Mutating an antibody Fv against a Streptomyces endonuclease VII domain protein

The target is an endonuclease VII domain-containing protein from Streptomyces, and the sequence used may be just one domain of it.

Target sequence: MHLYKITPEQYSQLLEAQGGVCAICGRPPEERKRLAVDHCHSTHVVRALLCTACNLTVGRYERYHEAVAAYLAAYGSGNPLLKP

The site runs from the end of a helix (Glu16 to Gln18) through the following loop (Gly19 to Glu31). The binder is an antibody Fv, with a heavy (VH) and a light (VL) variable domain.

Starting design: VH: DVQLQESGPSLVKPSQTLSLTCSVTGDSVTNISLSWIRKFPGNRLEYMGFVLVSLVKHYNPSLKSRISITRDTSKNQYYLDLNSVTTEDTATYYCANMLSDYWGQGTLVTVSA VL: DIVLTQSPATLSVTPGNSVSLSCRASQSVSSYLHWYQQKSHESPRLLIKYAKERASGIPSRFSGSGSGTDFTLSINSVETEDFGMYFCQQFRDNPWTFGGGTKLEIK

Numbering is sequential along each chain and follows no antibody scheme. Binder residues are marked VH or VL, and unmarked residues belong to the target. All structures and changes in binding here come from computation, not experiment. Each trial is compared with the parent sequence, the best design up to that point.

At the start, CDR-H1 and CDR-H3 meet the helix end, and CDR-H2 lies along Ala23 to Gly26. VL covers Val21 and Arg27 to Pro29, with a salt bridge from VL Asp93 to Arg27.

Trial 1. The mutations are VH I32K, M98L and L99G. VH Ile32 has no stable target contact, VH Met98 rests against Gln18 and Gly19, and VH Leu99 against Glu16. Predicted affinity is higher, and the variant becomes the parent sequence. VH Lys32 forms a salt bridge with Glu16, VH Leu98 keeps the Gly19 contact, and VH Gly99 only grazes Gly19. VH Ser33 gains a main-chain hydrogen bond with Ala17, while VH Leu52 leaves Gln18. Giving Glu16 a positive partner in place of a hydrophobic one plausibly helps, though the mutations share the credit.

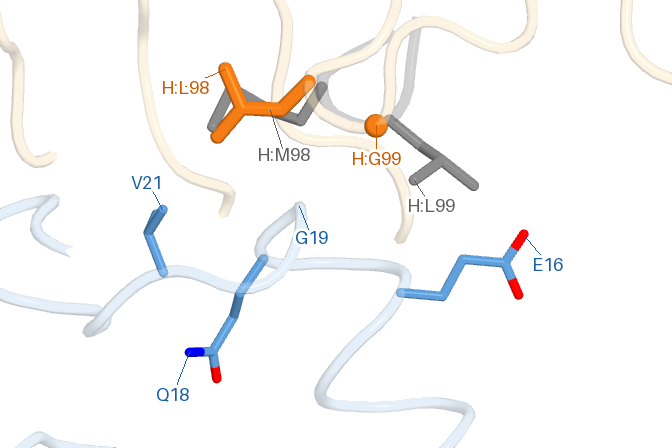
VH M98L and L99G beside Glu16, Gln18, Gly19 and Val21, with old side chains in gray, new ones in orange and target residues in blue. The close-ups each come from a single predicted structure, whose polar contacts are dashed; the text goes by what most predictions agree on, which may be fewer bonds.

Trial 2. VH F50L and V53L alter CDR-H2, where VH Phe50 lies on Gly26 and VH Val53 on Ala17. The predicted effect is negative. VH Leu53 still meets Ala17, but VH Leu50 makes no lasting contact, and VH His58 also leaves Gly26. Glycine exposes a flat stretch of backbone, which a ring probably covers better than a branched side chain.

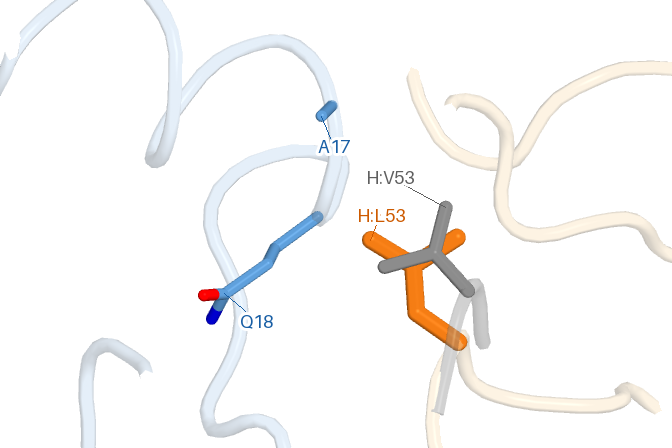
VH V53L with Ala17 and Gln18.

Trial 3. VH S54T and G99P replace residues that only brush Ala23 and Gly19, respectively. Predicted affinity is essentially unchanged, and the parent sequence stays. The new residues make the same faint contacts, so both positions seem to tolerate these modest substitutions.

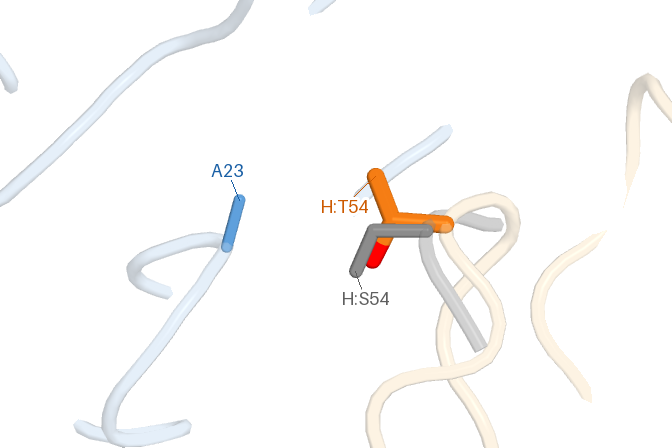
VH S54T with Ala23.

Trial 4. VH K32R is combined with VL F91D and R92K. VH Lys32 pairs with Glu16, VL Phe91 sits against Pro28, and VL Arg92 is near the similarly charged Arg27. Predicted affinity is lower. VH Arg32 keeps the salt bridge, but VL Asp91 hardly reaches Val21 and Pro28, and VL Lys92 only skims Arg27 and Pro28. A likely cost is the carboxylate replacing a ring on a nonpolar patch.

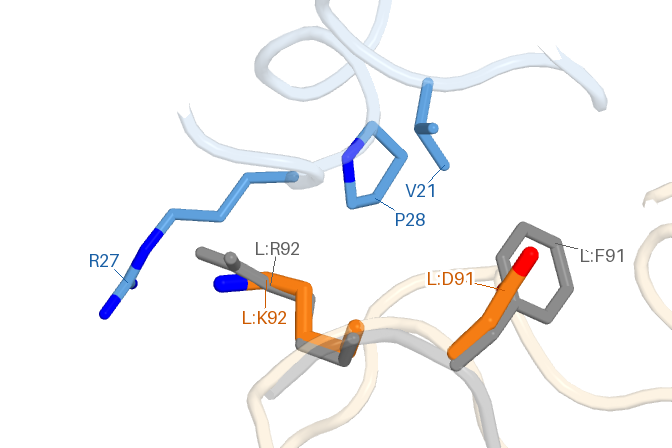
VL R92K and F91D with Val21, Arg27 and Pro28.

Trial 5. The mutations are VH N31V, VH H58R and VL S30R. VH Asn31 grazes Ala17 and VL Ser30 grazes Glu31, while VH His58 hydrogen-bonds to the Ile24 backbone and lies against Cys25 and Gly26. The predicted effect is strongly negative. The pose shifts, VH Val31 has no stable contact, and VH Ser33 loses its hydrogen bonds to Ala17. VL Arg30 reaches Glu31 and VH Arg58 bonds to the Cys25 backbone, but the latter also approaches Arg27. Repulsion between these like charges may contribute to the shift.

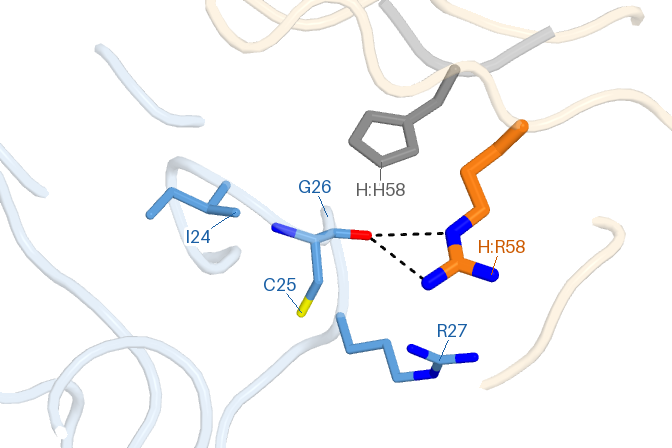
VH H58R with Ile24, Cys25, Gly26 and Arg27.

Trial 6. This trial pairs VH L98Y with VL Y32L. VH Leu98 contacts Gly19, while VL Tyr32 lies against Pro28 and Pro29 and hydrogen-bonds to the Pro29 backbone. Predicted affinity is much lower. No reliable pose emerges, so new contacts cannot be read. Leucine lacks tyrosine's ring and hydroxyl, and a tyrosine may crowd Gly19; either could be responsible.

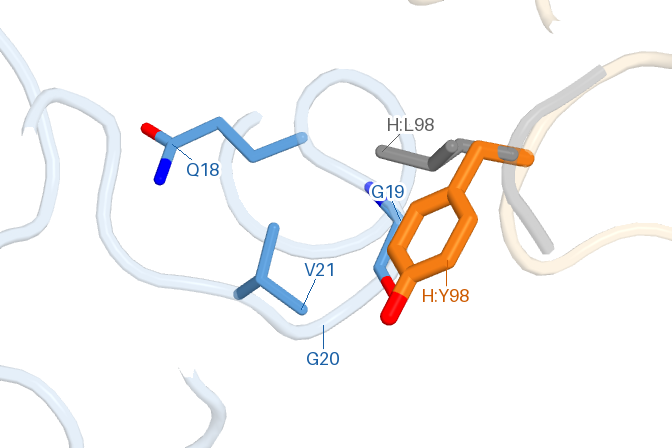
VH L98Y laid onto the parent sequence's pose, with Gln18, Gly19, Gly20 and Val21.

Trial 7. VH K32R and L98A change the residues that pair with Glu16 and cover Gly19. Here the predicted effect is negative. VH Arg32 forms no salt bridge this time, and VH Ala98 has only glancing contact with Glu16 to Gly19. Alanine is probably too short for the space. Since arginine kept the bridge in trial 4, its loss may depend on the accompanying mutation.

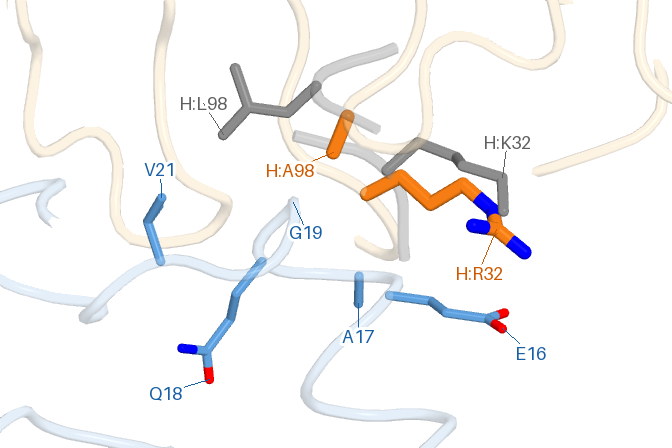
VH L98A and K32R with Glu16, Ala17, Gln18, Gly19 and Val21.

Trial 8. VH H58Y joins VL S30F and R92P. VH His58 engages Ile24 to Gly26, VL Ser30 brushes Glu31, and VL Arg92 is close to Arg27. Predicted affinity is lower than for the parent sequence. VH Tyr58 hydrogen-bonds to the backbone of Ile24 and Cys25, and the VL Pro92 backbone bonds to Arg27 as its ring meets Pro28. VL Phe30 still only brushes Glu31, which gains a hydrogen bond from VL Ser31, and VH Val56 leaves Ile24. These mostly favorable-looking contacts do not explain the result.

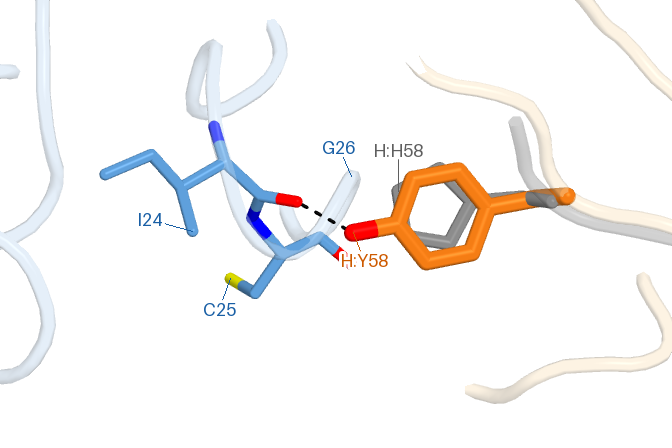
VH H58Y with Ile24, Cys25 and Gly26.

Trial 9. VL Y32M alone replaces the tyrosine that covers Pro28 and Pro29 and bonds to the Pro29 backbone. Its predicted effect is negative. VL Met32 retains Pro28 but loses Pro29 altogether. Aromatic rings stack well on prolines, and a flexible side chain with no hydroxyl seems an incomplete substitute.

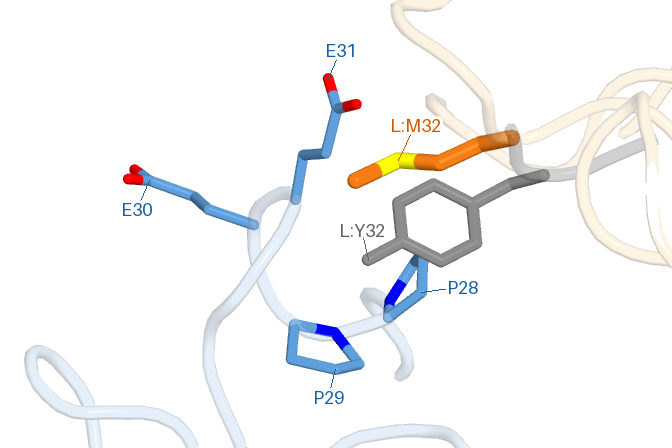
VL Y32M with Pro28, Pro29, Glu30 and Glu31.

Trial 10. VH L98F enlarges the side chain resting on Gly19. Predicted affinity is lower. VH Phe98 spreads across Gln18, Gly19 and Val21, so the wider contact brings no benefit. Together with the tyrosine and alanine variants, this suggests a space suited to a medium-sized aliphatic residue.

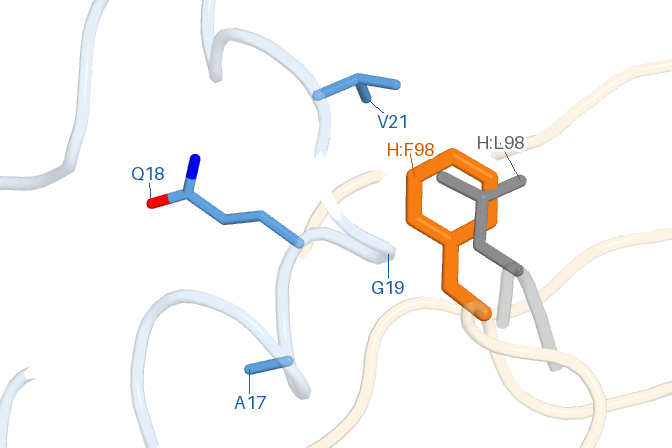
VH L98F with Ala17, Gln18, Gly19 and Val21.

Trial 11. VL Y50W changes a CDR-L2 residue that lightly touches Gly19 and Gly20. The predicted effect is negative. VL Trp50 reaches Pro28, and VH Leu52 regains Gln18. The contacts offer no clear reason, though the larger ring may fit awkwardly at a proline already covered by VL Tyr32 and VL Phe91.

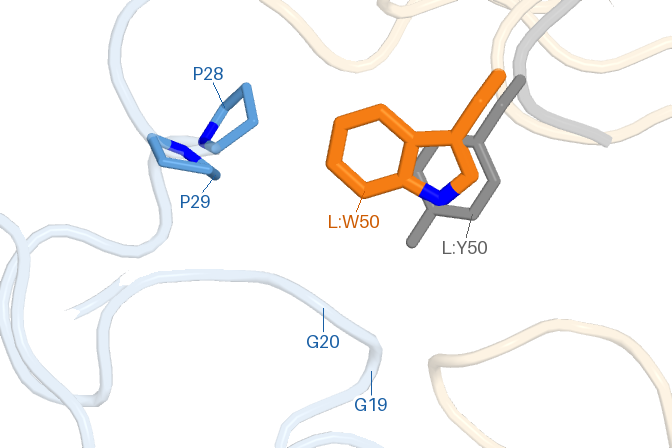
VL Y50W with Gly19, Gly20, Pro28 and Pro29.

Trial 12. VH F50L and VL Y32P replace the ring over Gly26 and the ring over Pro28 and Pro29. Predicted affinity is far lower, and the complex cannot be modelled with confidence. Removing both rings probably leaves the target loop poorly held, and proline may also distort CDR-L1.

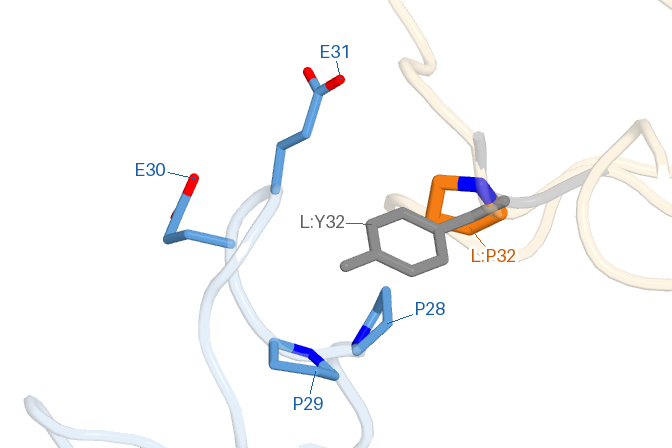
VL Y32P with Pro28, Pro29, Glu30 and Glu31.

Trial 13. VH S54I changes a residue at the fringe of Ala23, and VL Y32A shortens the partner of Pro28 and Pro29. Together they give a negative predicted effect. VL Ala32 keeps only Pro28, and VL Ser30 meets Glu31. VH Ile54 settles on Ile24, VH Leu52 moves from Ala23 to Ile24 and Gly26, and VH Ser33 loses its bonds to Ala17. The new packing apparently fails to make up for the losses at Pro29 and Ala17.

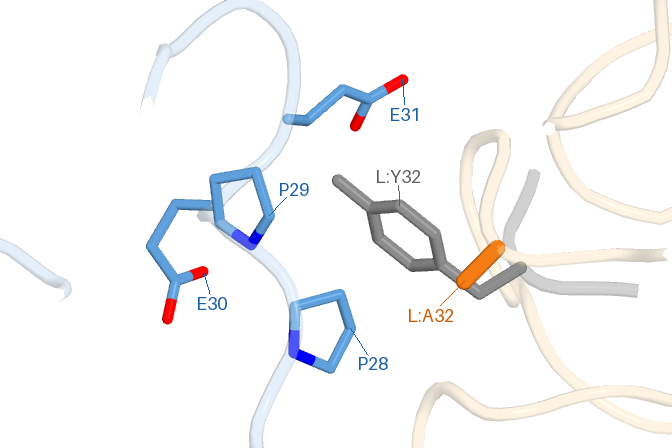
VL Y32A with Pro28, Pro29, Glu30 and Glu31.

Trial 14. VL W96Y changes the CDR-L3 residue lying against Val21. Predicted affinity is higher, and this becomes the parent sequence. VL Tyr96 hydrogen-bonds to the Gly26 backbone, VL Asn94 gains a bond to the Cys25 backbone, and VL Phe91 takes over Val21, although VH His58 leaves Gly26. The smaller ring likely lets CDR-L3 settle against the target loop, with its hydroxyl placed to meet exposed backbone.

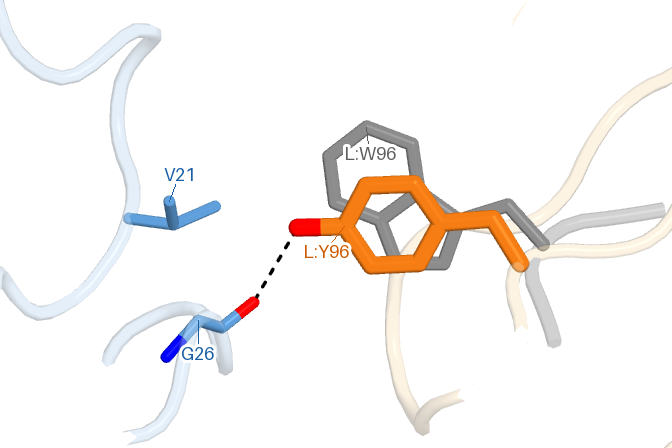
VL W96Y with Val21 and Gly26.

Trial 15. VH L34W and VL K52S replace residues with no stable target contact. The predicted effect is positive, and both are carried into the parent sequence. Neither new residue contacts the target steadily, but VH Val53 sits against Ala17 and VH Ser54 gains a hydrogen bond to the Ala23 backbone. The benefit is presumably indirect, perhaps through repositioning of the VH loops, and cannot be assigned to either mutation.

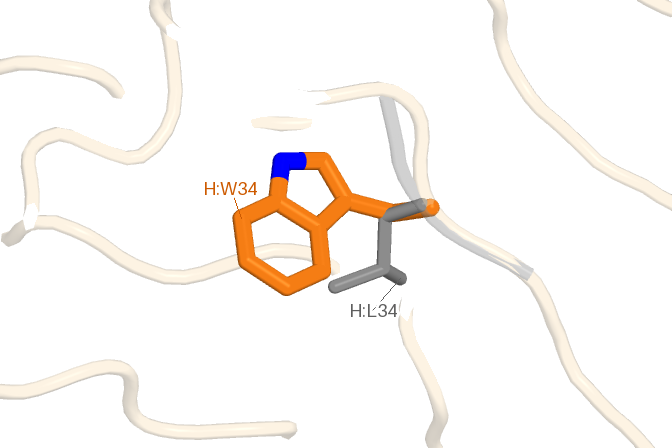
VH L34W, with no target residue close enough to be drawn.

Trial 16. VH S54A and VL Y32L remove the hydroxyls that bond to the backbone of Ala23 and Pro29, along with the ring over Pro28 and Pro29. The predicted effect is strongly negative, with no dependable pose. Trial 6 shares VL Y32L and ends the same way, which casts suspicion on that mutation without isolating it.

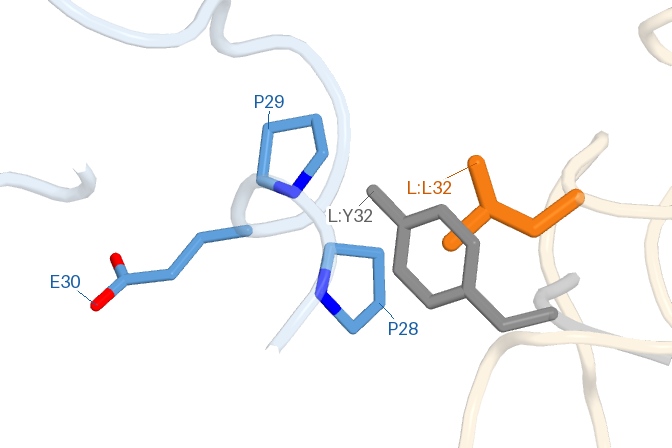
VL Y32L with Pro28, Pro29 and Glu30.

Trial 17. VH F50S and VL F91L replace the phenylalanine on Gly26 and the one spanning Val21 and Pro28. Predicted affinity is much lower. VH Ser50 has no stable contact, VL Leu91 only skims its partners, and VL Asn94 loses its bond to Cys25. As with the earlier replacements at these positions, smaller side chains seem unable to cover what the rings do.

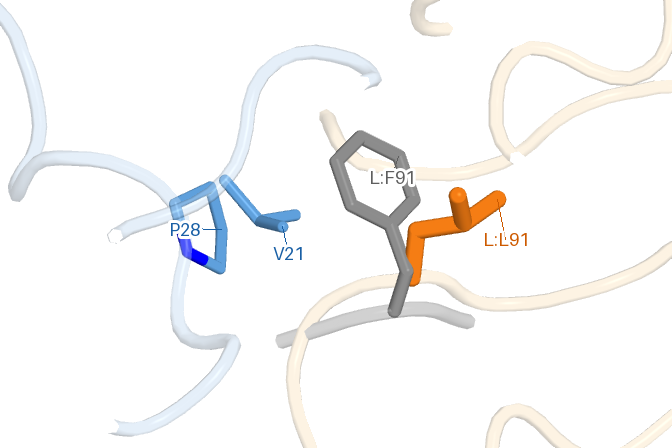
VL F91L with Val21 and Pro28.

Trial 18. VH S33R changes the residue that hydrogen-bonds to the Ala17 backbone through both its side chain and its main chain. The predicted effect is large and negative. VH Arg33 keeps a side-chain bond to Ala17 and lies against Gln18, but the main-chain bond disappears. Its bulk probably prevents CDR-H1 from closely approaching the helix end.

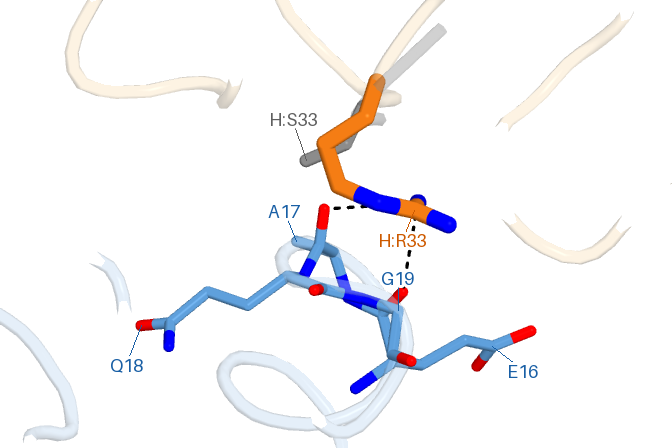
VH S33R with Glu16, Ala17, Gln18 and Gly19.

The best design overall comes from trial 15 and carries VH I32K, L34W, M98L and L99G with VL K52S and W96Y. Its predicted affinity is far higher than that of the starting design, and its interface is modelled with confidence.

Final design: VH: DVQLQESGPSLVKPSQTLSLTCSVTGDSVTNKSWSWIRKFPGNRLEYMGFVLVSLVKHYNPSLKSRISITRDTSKNQYYLDLNSVTTEDTATYYCANLGSDYWGQGTLVTVSA VL: DIVLTQSPATLSVTPGNSVSLSCRASQSVSSYLHWYQQKSHESPRLLIKYASERASGIPSRFSGSGSGTDFTLSINSVETEDFGMYFCQQFRDNPYTFGGGTKLEIK

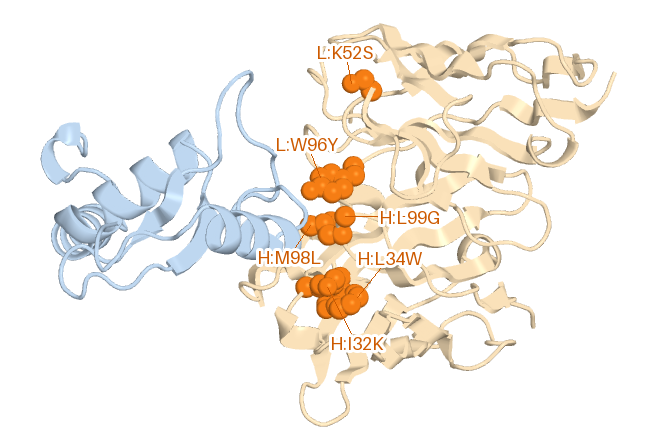
The whole final complex, with the target in pale blue, the binder in pale orange and side chains that differ from the start as orange spheres.

Against this target, the predictions favor hydrogen bonds to exposed backbone. VH Ser33 meets Ala17, VH Ser54 meets Ala23, VH His58 meets Ile24, VL Asn94 meets Cys25, VL Tyr96 meets Gly26, and VL Tyr32 meets Pro29. Single mutations give the clearest support for a small residue at VH 33 and tyrosine at VL 32 and VL 96.

They also favor well-fitted nonpolar cover: phenylalanine at VH 50 over Gly26 and at VL 91 over Val21 and Pro28, though both were changed only in combinations, and leucine at VH 98 over Gly19. VH Leu52, Val53 and Val56 add aliphatic contacts with Ala23, Ala17 and Ile24. VL Asp93 pairs with Arg27 in both the starting and final designs. The salt bridge from VH Lys32 to Glu16 is less certain, since it is not among the final contacts.

The predictions argue against removing the rings at VH 50, VL 32 and VL 91, adding bulk at VH 33, VH 98 or VL 50, and, more tentatively, shrinking VH 98 or bringing more positive charge toward Arg27. Extra contacts alone do not ensure higher predicted affinity, while positions outside the interface can still contribute.